# Tuning a minibinder against sulfopyruvate decarboxylase subunit alpha

The target is the alpha subunit of sulfopyruvate decarboxylase from Euryarchaeota, or possibly one domain of it. The site combines a helical surface rich in tyrosine and lysine with a neighbouring loop, and a 77-residue minibinder meets it mainly through its beta strands.

Target sequence: MRGSLAIYNALKDSNIDFICSVPCANLKNLLKLIEEDKNIINIPATREEEAFGICAGAYLAGKKTAILMQNSGIGNSINAIASLYKTFQIPTLLIISHRGDLKEQIPAQIPMGRWIEKLLDVCEIPTYKPKTPEEAYKLIKYASSYMYKISYPVALLFDALYWEYDLEK

Starting binder: GVSFLAKEILQLSDTERVKIYIFKDDDEPEPLAILQIQVLRNGEWRFVGSGYITFDGEPSEADLEEVRQIAEAYLNQ

Folding the sequences together gives this model.
């Protein structure tokens, strides 16, 4: 739980009060922590592009938002990122499970796993890759402030080794 | 909490720069600079990468050289 707890505590300490998520295996523990917190509105979405739309509306209503997804969700959200977030300068925090690269066992996941950093660069989204729970906590707090200074999404990528911190006692 | 301290621009060339956003977290001993690496294309500064460094007090010349090295990794892609 140490990996997910660090992310959760940073989101809470950064006053993130609206989360939209598309569940995946690596996010399971984090999503459980968020669902148990009654001070955070948590909206599950079927597709990641939908989550971008929901969080844009929540931002306009005064919420501080984050979107939780696996990396392939950027691929189905590029139009929403360009036409909504870039065009209207909307901040959000992207908590992304980086699948399809390190330790990946499923061949169909590999291309997007290798492309995700370049896709985020093409979308002009600043991206950080915390390696430890301590680094994750620190970088999320900074990113939550930074996204408002640039009025645009900021992404944090968490690889397969990061989620192994959830298995630590 | 996290406070925004300063925004600076490190001009690397006529067409390449780093925007530097400096933050301080009361819980951390050192400020942190978040870096936005940009290139000039068609009259617009375009994002090409990001990074960060920590430093002790104000950024030193060594800190700015580290910023330059981080930026060069993106600019040589």
């Amino acid at each position: 739980m140490r990996g997910s707890l660090a992310i959760y505590n940073a989101l809470k300490d950064s006053n993130i009060d609206f989360i939209c998520s598309v569940p995946c295996a690596n996010l399971k523990n984090l999503l459980k922590l968020i669902e148990e917190d009654k001070n955070i509105i948590n909206i599950p979405a079927t597709r990641e592009e939908e989550a971008f739309g929901i969080c844009a509306g929540a931002y306009l209503a005064g919420k501080k938002t984050a979107i939780l997804m696996q990396n392939s969700g950027i691929g189905n959200s590029i139009n929403a990122i360009a036409s909504l977030y870039k065009t209207f300068q909307i901040p959000t925090l992207l908590i992304i499970s980086h699948r399809g690269d390190l330790k990946e066992q499923i061949p169909a996941q590999i291309p997007m796993g290798r492309w995700i950093e370049k896709l985020l660069d093409v979308c002009e989204i600043p991206t950080y890759k915390p390696k430890t729970p301590e680094e994750a906590y620190k970088l999320i707090k900074y990113a939550s402030s930074y996204m408002y200074k640039i009025s645009y999404p900021v992404a944090l990528l968490f690889d397969a080794l990061y989620w192994e911190y959830d298995l630590e006692k | 909490g996290v406070s925004f301290l300063a925004k600076e621009i490190l001009q690397l060339s006529d067409t390449e720069r780093v925007k530097i956003y400096i933050f301080k977290d009361d819980d951390e001993p050192e400020p942190l600079a978040i870096l936005q690496i940009q290139v000039l294309r068609n009259g617009e500064w375009r994002f090409v990468g990001s990074g960060y460094i920590t430093f002790d007090g104000e950024p030193s010349e060594a800190d700015l050289e580290e910023v330059r090295q981080i930026a060069e990794a993106y600019l040589n892609q």

Both the structures and the binding changes come from a computer model of the interface, and nothing here is measured. All mutations are in the binder, and each mutant is built on, and compared with, the running best.

## The target's loop and helix face

The first mutant changes isoleucine 34 to valine and phenylalanine 47 to histidine. Ile34, on the third strand, rests on target Tyr142 and Tyr146, while Phe47, on the fourth, covers target loop residues Glu124, Ile125 and Pro126. Predicted binding is diminished. Val34 trades target Tyr142 for Tyr128, and His47 loses target Ile125. Smaller or more polar side chains may cover these greasy patches less well.

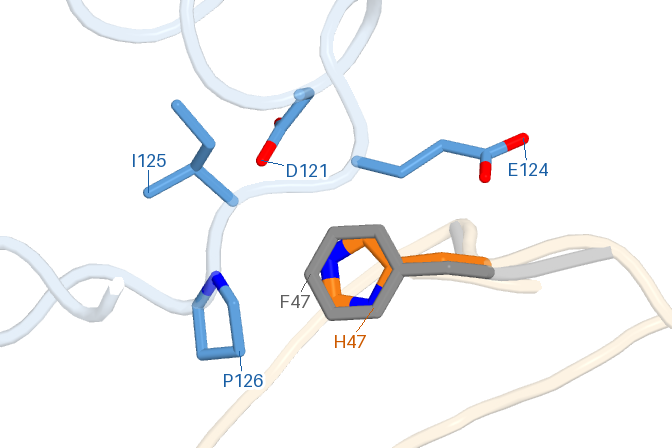
Phenylalanine 47 to histidine near target Glu124, Ile125 and Pro126, with the old side chain gray, the new one orange and target residues blue. The close-ups each come from a single predicted structure, whose polar contacts are dashed; the text goes by what most predictions agree on, which may be fewer bonds.

Next come phenylalanine 23 to tyrosine, aspartate 25 to histidine and glycine 51 to valine. On the second strand, Phe23 lies against target Tyr142, Ser145, Tyr146 and Lys149, and Asp25 forms a salt bridge with target Lys141. Gly51, on the fourth, grazes target Tyr128. These mutations are expected to lower affinity sharply. No reliable binding mode emerges, so the cause is uncertain, though histidine cannot supply aspartate's negative charge.

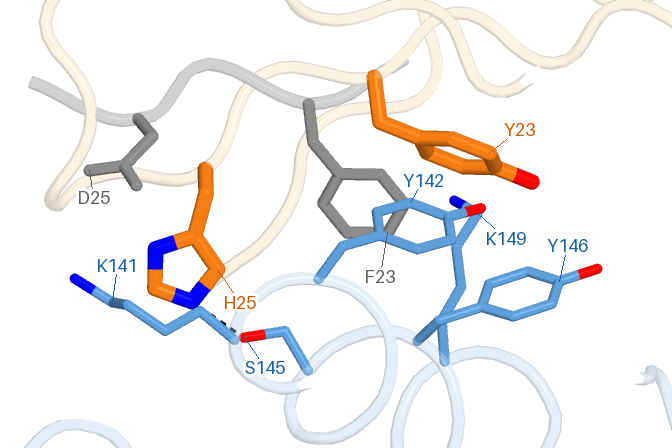
Phenylalanine 23 to tyrosine and aspartate 25 to histidine, with target Lys141, Tyr142 and Tyr146.

Consider tyrosine 21 to tryptophan, phenylalanine 47 to arginine and serine 50 to valine. Tyr21, on the second strand, contacts target Tyr146, Lys149 and Ile150. Phe47 covers the loop, and Ser50 hydrogen-bonds to the backbone of target Thr127. Modelled binding worsens greatly, and the binder cannot be placed with confidence. Valine lacks serine's hydroxyl and arginine puts charge on a largely nonpolar patch, so either could contribute.

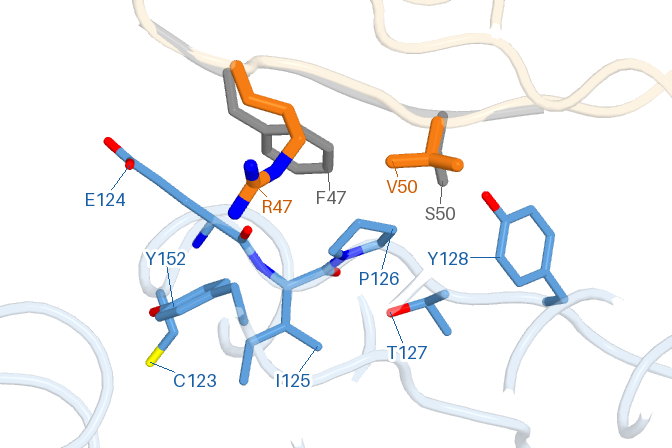
Phenylalanine 47 to arginine and serine 50 to valine, overlaid on the earlier pose beside target Glu124 through Tyr128.

Another mutant pairs phenylalanine 23 to tyrosine, on the helix face, with arginine 46 to isoleucine, where the arginine only brushes target Glu124. After these mutations, the model shows a large loss in affinity and no dependable pose. Both Tyr23 mutants fare badly, hinting that the added hydroxyl fits poorly, although neither tests it alone.

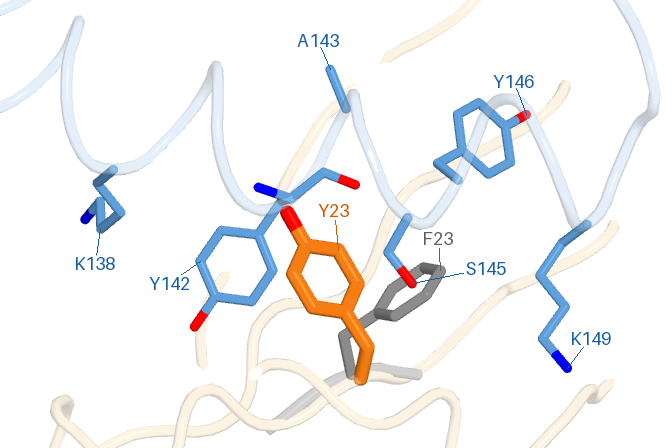
Phenylalanine 23 to tyrosine, overlaid on the earlier pose near target Tyr142, Ser145 and Tyr146.

Here lysine 7 to glutamate and phenylalanine 47 to leucine are examined. Lys7, on the first strand, has no lasting target contact, and Phe47 sits on the loop. Predicted binding is greatly enhanced, making this the running best.

Leu47 keeps the same loop partners, and Glu7 just reaches target Lys149. Elsewhere, binder Gln36 and Asp25 gain hydrogen bonds to target Tyr146 and Tyr142 respectively, and Leu32 reaches target Lys138, while a few contacts, including Phe23 with target Lys149, disappear. A flexible leucine may let the sheet settle, and glutamate may suit the lysine-rich helix, but their contributions cannot be separated.

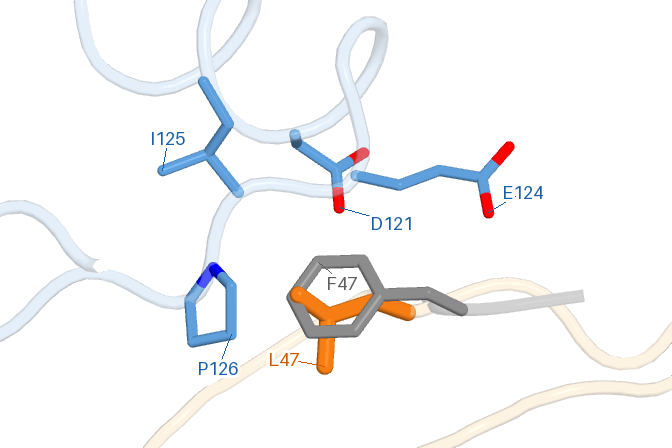
Phenylalanine 47 to leucine beside target Glu124, Ile125 and Pro126.

## Around target Tyr128 and Tyr142

The next mutations are glutamate 7 to tryptophan, leucine 32 to alanine and glycine 51 to isoleucine. Glu7 skims target Lys149, Leu32 on the third strand leans on target Lys138 and Tyr142, and Gly51 is next to target Tyr128. Affinity is expected to fall steeply. The binder adopts a different pose, with Trp7 and Ala32 out of steady contact and Ile51 grazing target Glu135. Lost packing at 32 and added bulk at 51 are plausible causes.

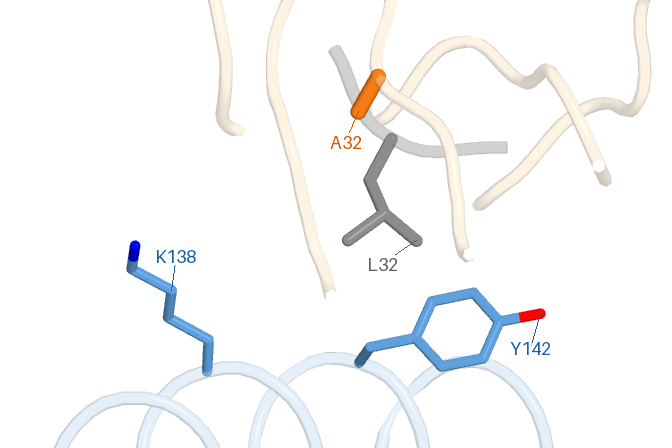
Leucine 32 to alanine, with target Lys138 and Tyr142.

Consider serine 3 to glutamate, isoleucine 34 to methionine and glutamate 58 to lysine. Of the old residues, only Ile34 steadily touches the target, at Tyr142 and Tyr146. Modelled binding improves, and all these mutations carry forward. Met34 keeps both tyrosines and adds target Tyr128, which also engages the binder's Gly51 backbone, through a hydrogen bond, and its Tyr52. Methionine's long, unbranched chain probably fits well between the rings. Glu3 and Lys58 stay clear of the target but could act indirectly.

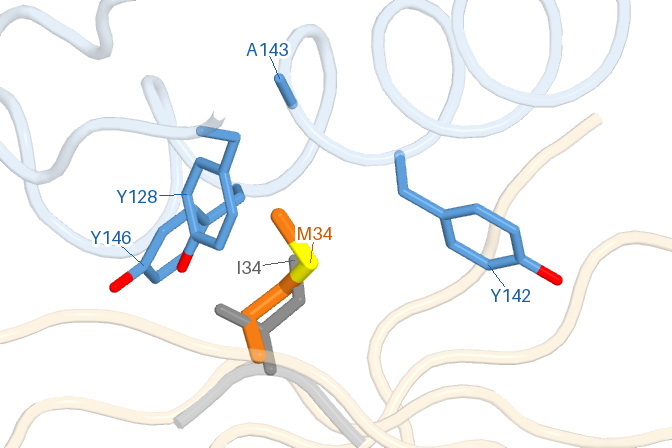
Isoleucine 34 to methionine among target Tyr128, Tyr142, Ala143 and Tyr146.

Now take tyrosine 21 to leucine and leucine 32 to phenylalanine. Tyr21 covers the helix near target Ile150, and Leu32 lies against target Lys138 and Tyr142. The result is a large predicted loss relative to the running best, with no trustworthy pose. Leucine may cover too little at 21, or a rigid ring may fit badly at 32.

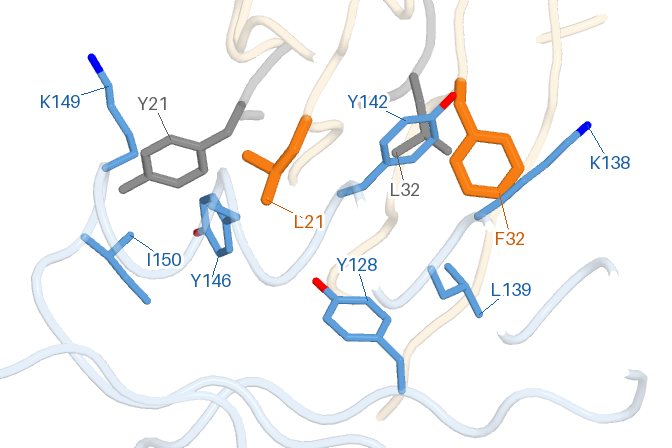
Leucine 32 to phenylalanine and tyrosine 21 to leucine, with target Lys138, Tyr142, Tyr146 and Ile150.

Here leucine 32 to lysine and glycine 51 to asparagine are examined. Leu32 has those same partners, and the Gly51 backbone bonds to target Tyr128. Computed binding is greatly diminished, and the binder's position becomes uncertain. Lys32 may be repelled by target Lys138, and a side chain at 51 may crowd Tyr128.

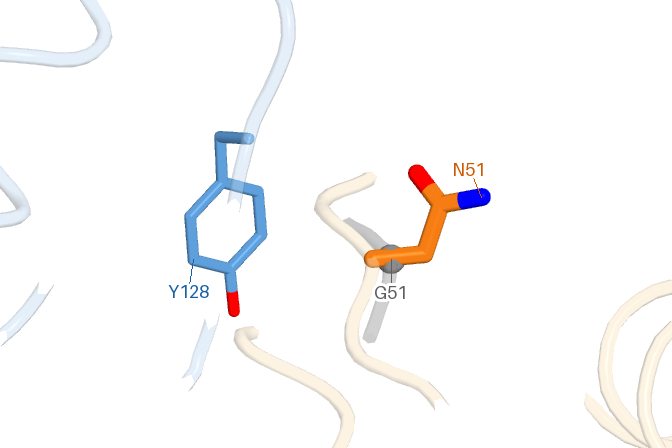
Glycine 51 to asparagine, overlaid on the earlier pose beside target Tyr128.

## The edges of the interface

This mutant combines phenylalanine 4 to tryptophan, phenylalanine 23 to methionine and serine 50 to histidine. Phe4, on the first strand, touches target Lys149, Phe23 sits on the helix, and Ser50 contacts target Thr127 and Tyr128. Together they are expected to lower affinity.

Trp4 adds target Tyr146 and a hydrogen bond to target Ser145, and Glu7 forms a salt bridge with target Lys149. However, Met23 loses target Ser145, Leu47 loses target Ile125, and His50 keeps the Thr127 bond but shifts from target Tyr128 to Pro126. The new contacts apparently fail to repay the disturbed packing.

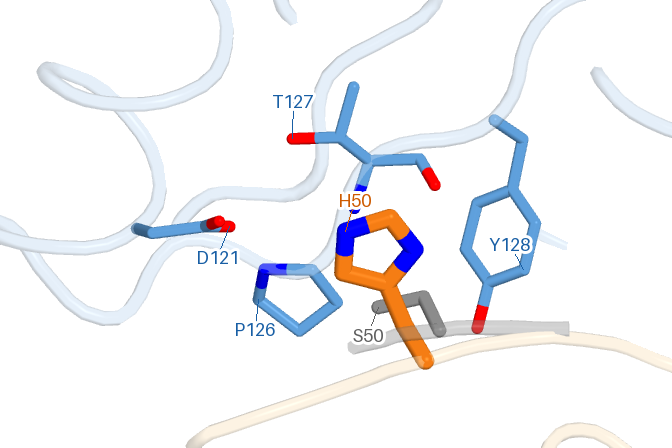
Serine 50 to histidine near target Pro126, Thr127 and Tyr128.

Consider aspartate 27 to leucine and proline 31 to asparagine. Asp27, in a binder loop, forms a salt bridge with target Lys141, while Pro31, on the third strand, has no regular target contact. Predicted binding improves, giving a new running best. Leu27 only brushes that lysine and Asn31 stays out of contact, so the contacts do not explain the gain. The bridge may be dispensable because Asp25 already pairs with target Lys141.

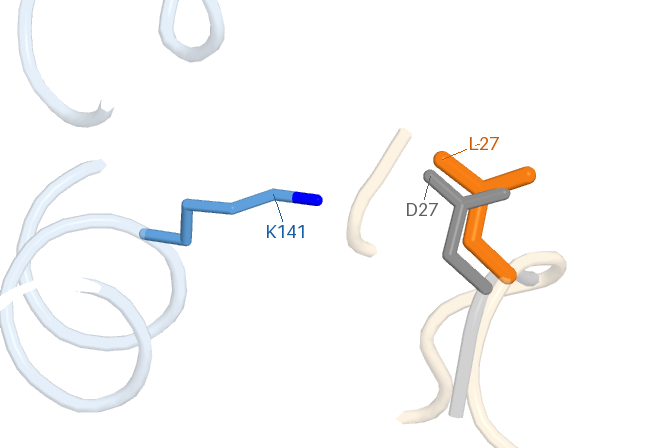
Aspartate 27 to leucine beside target Lys141.

Next are phenylalanine 23 to valine, aspartate 25 to threonine and tyrosine 52 to isoleucine. Phe23 and Asp25 flank target Tyr142. Tyr52, on the fourth strand, rests against target Tyr128 and Leu139 and hydrogen-bonds to target Glu135. After these mutations, modelled affinity drops heavily and no convincing pose remains. Removing aromatic rings, a hydroxyl and a charge together probably strips away too much.

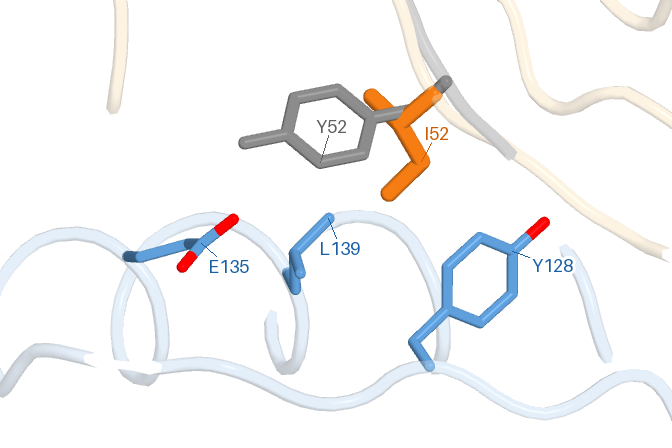
Tyrosine 52 to isoleucine, overlaid on the earlier pose with target Tyr128, Glu135 and Leu139.

Here valine 2 to histidine and leucine 47 to phenylalanine are examined. Val2, on the first strand, nestles among target Lys141, Tyr142 and Ser145, and Leu47 covers the loop. Predicted binding is much weaker, with the binder's placement unresolved. The starting design docks with Phe47, so suspicion leans toward crowding by His2, though undoing the leucine may also cost.

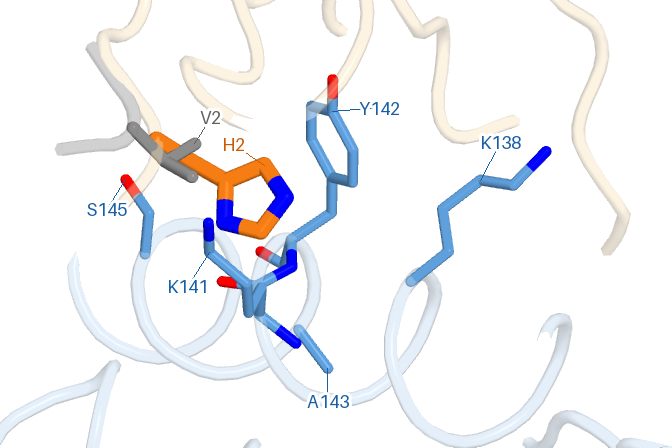
Valine 2 to histidine, overlaid on the earlier pose near target Lys141, Tyr142 and Ser145.

## The tyrosine cluster and the first strand

Another mutant changes methionine 34 to isoleucine and valine 48 to histidine. Met34 by now touches target Tyr128, Tyr142, Ala143 and Tyr146, while Val48, on the fourth strand, skims target Asp121. Affinity is expected to fall substantially. His48 still only skims Asp121, but Ile34 loses target Tyr128 and Ala143. Gly51 and Tyr52 also let go of target Tyr128, although Gln36 adds packing against target Tyr146. This reverses the contacts that arrived with Met34, supporting its role without excluding harm from His48.

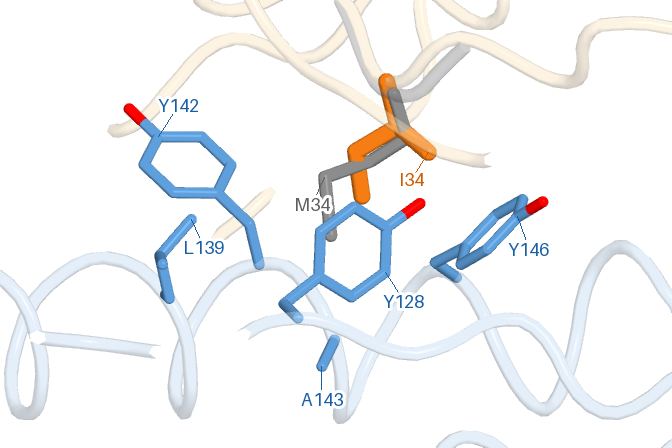
Methionine 34 to isoleucine among target Tyr128, Tyr142, Ala143 and Tyr146.

Consider valine 2 to tyrosine, phenylalanine 4 to tryptophan and aspartate 25 to histidine. Val2 and Asp25 both contact target Lys141 and Tyr142, and Phe4 touches target Lys149. Computed binding worsens greatly, leaving no credible pose. An earlier mutant docks with Trp4, so bulk at 2 or the lost charge at 25 seems the likelier cause.

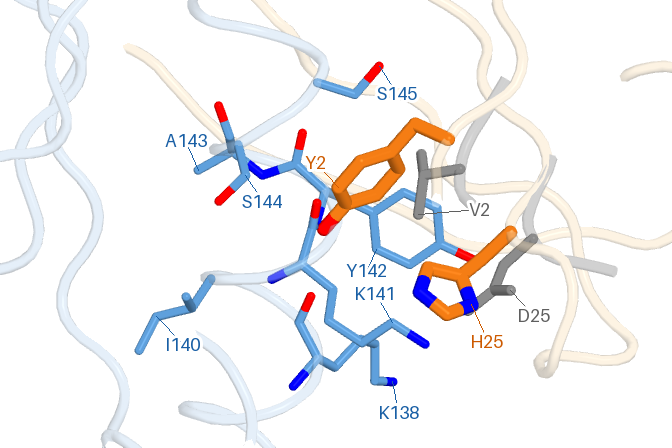
Valine 2 to tyrosine and aspartate 25 to histidine, overlaid on the earlier pose near target Lys141, Tyr142 and Ser145.

## What this target wants

The best design overall carries Glu3, Glu7, Leu27, Asn31, Met34, Leu47 and Lys58. It has a confidently modelled interface and is predicted to bind far better than the start.

Final binder: GVEFLAEEILQLSDTERVKIYIFKDDLEPENLAMLQIQVLRNGEWRLVGSGYITFDGKPSEADLEEVRQIAEAYLNQ

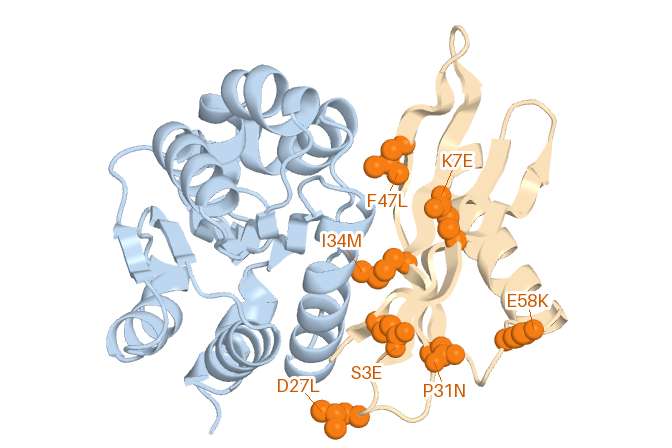
The final complex, with the target pale blue, the binder pale orange and side chains that differ from the start as orange spheres.

Every mutant combines mutations, so preferences at single positions remain inferences. Against the target's helix, the predictions favor a small nonpolar Val2, aromatic Phe4, Tyr21 and Phe23, an aliphatic Leu32, and a flexible Met34 reaching between the tyrosines. Toward the target's loop they favor Leu47, a small hydrogen-bonding Ser50, Gly51 with no side chain, and Tyr52. The main polar links are Asp25 to target Lys141, Gln36 to target Tyr146 and Tyr52 to target Glu135, whereas an acid at 27 appears unnecessary.

The predictions argue against bulk at binder positions 2 and 51, polar or charged residues at 32 and 47, shorter branched side chains at 34, and replacing Phe23 or Asp25.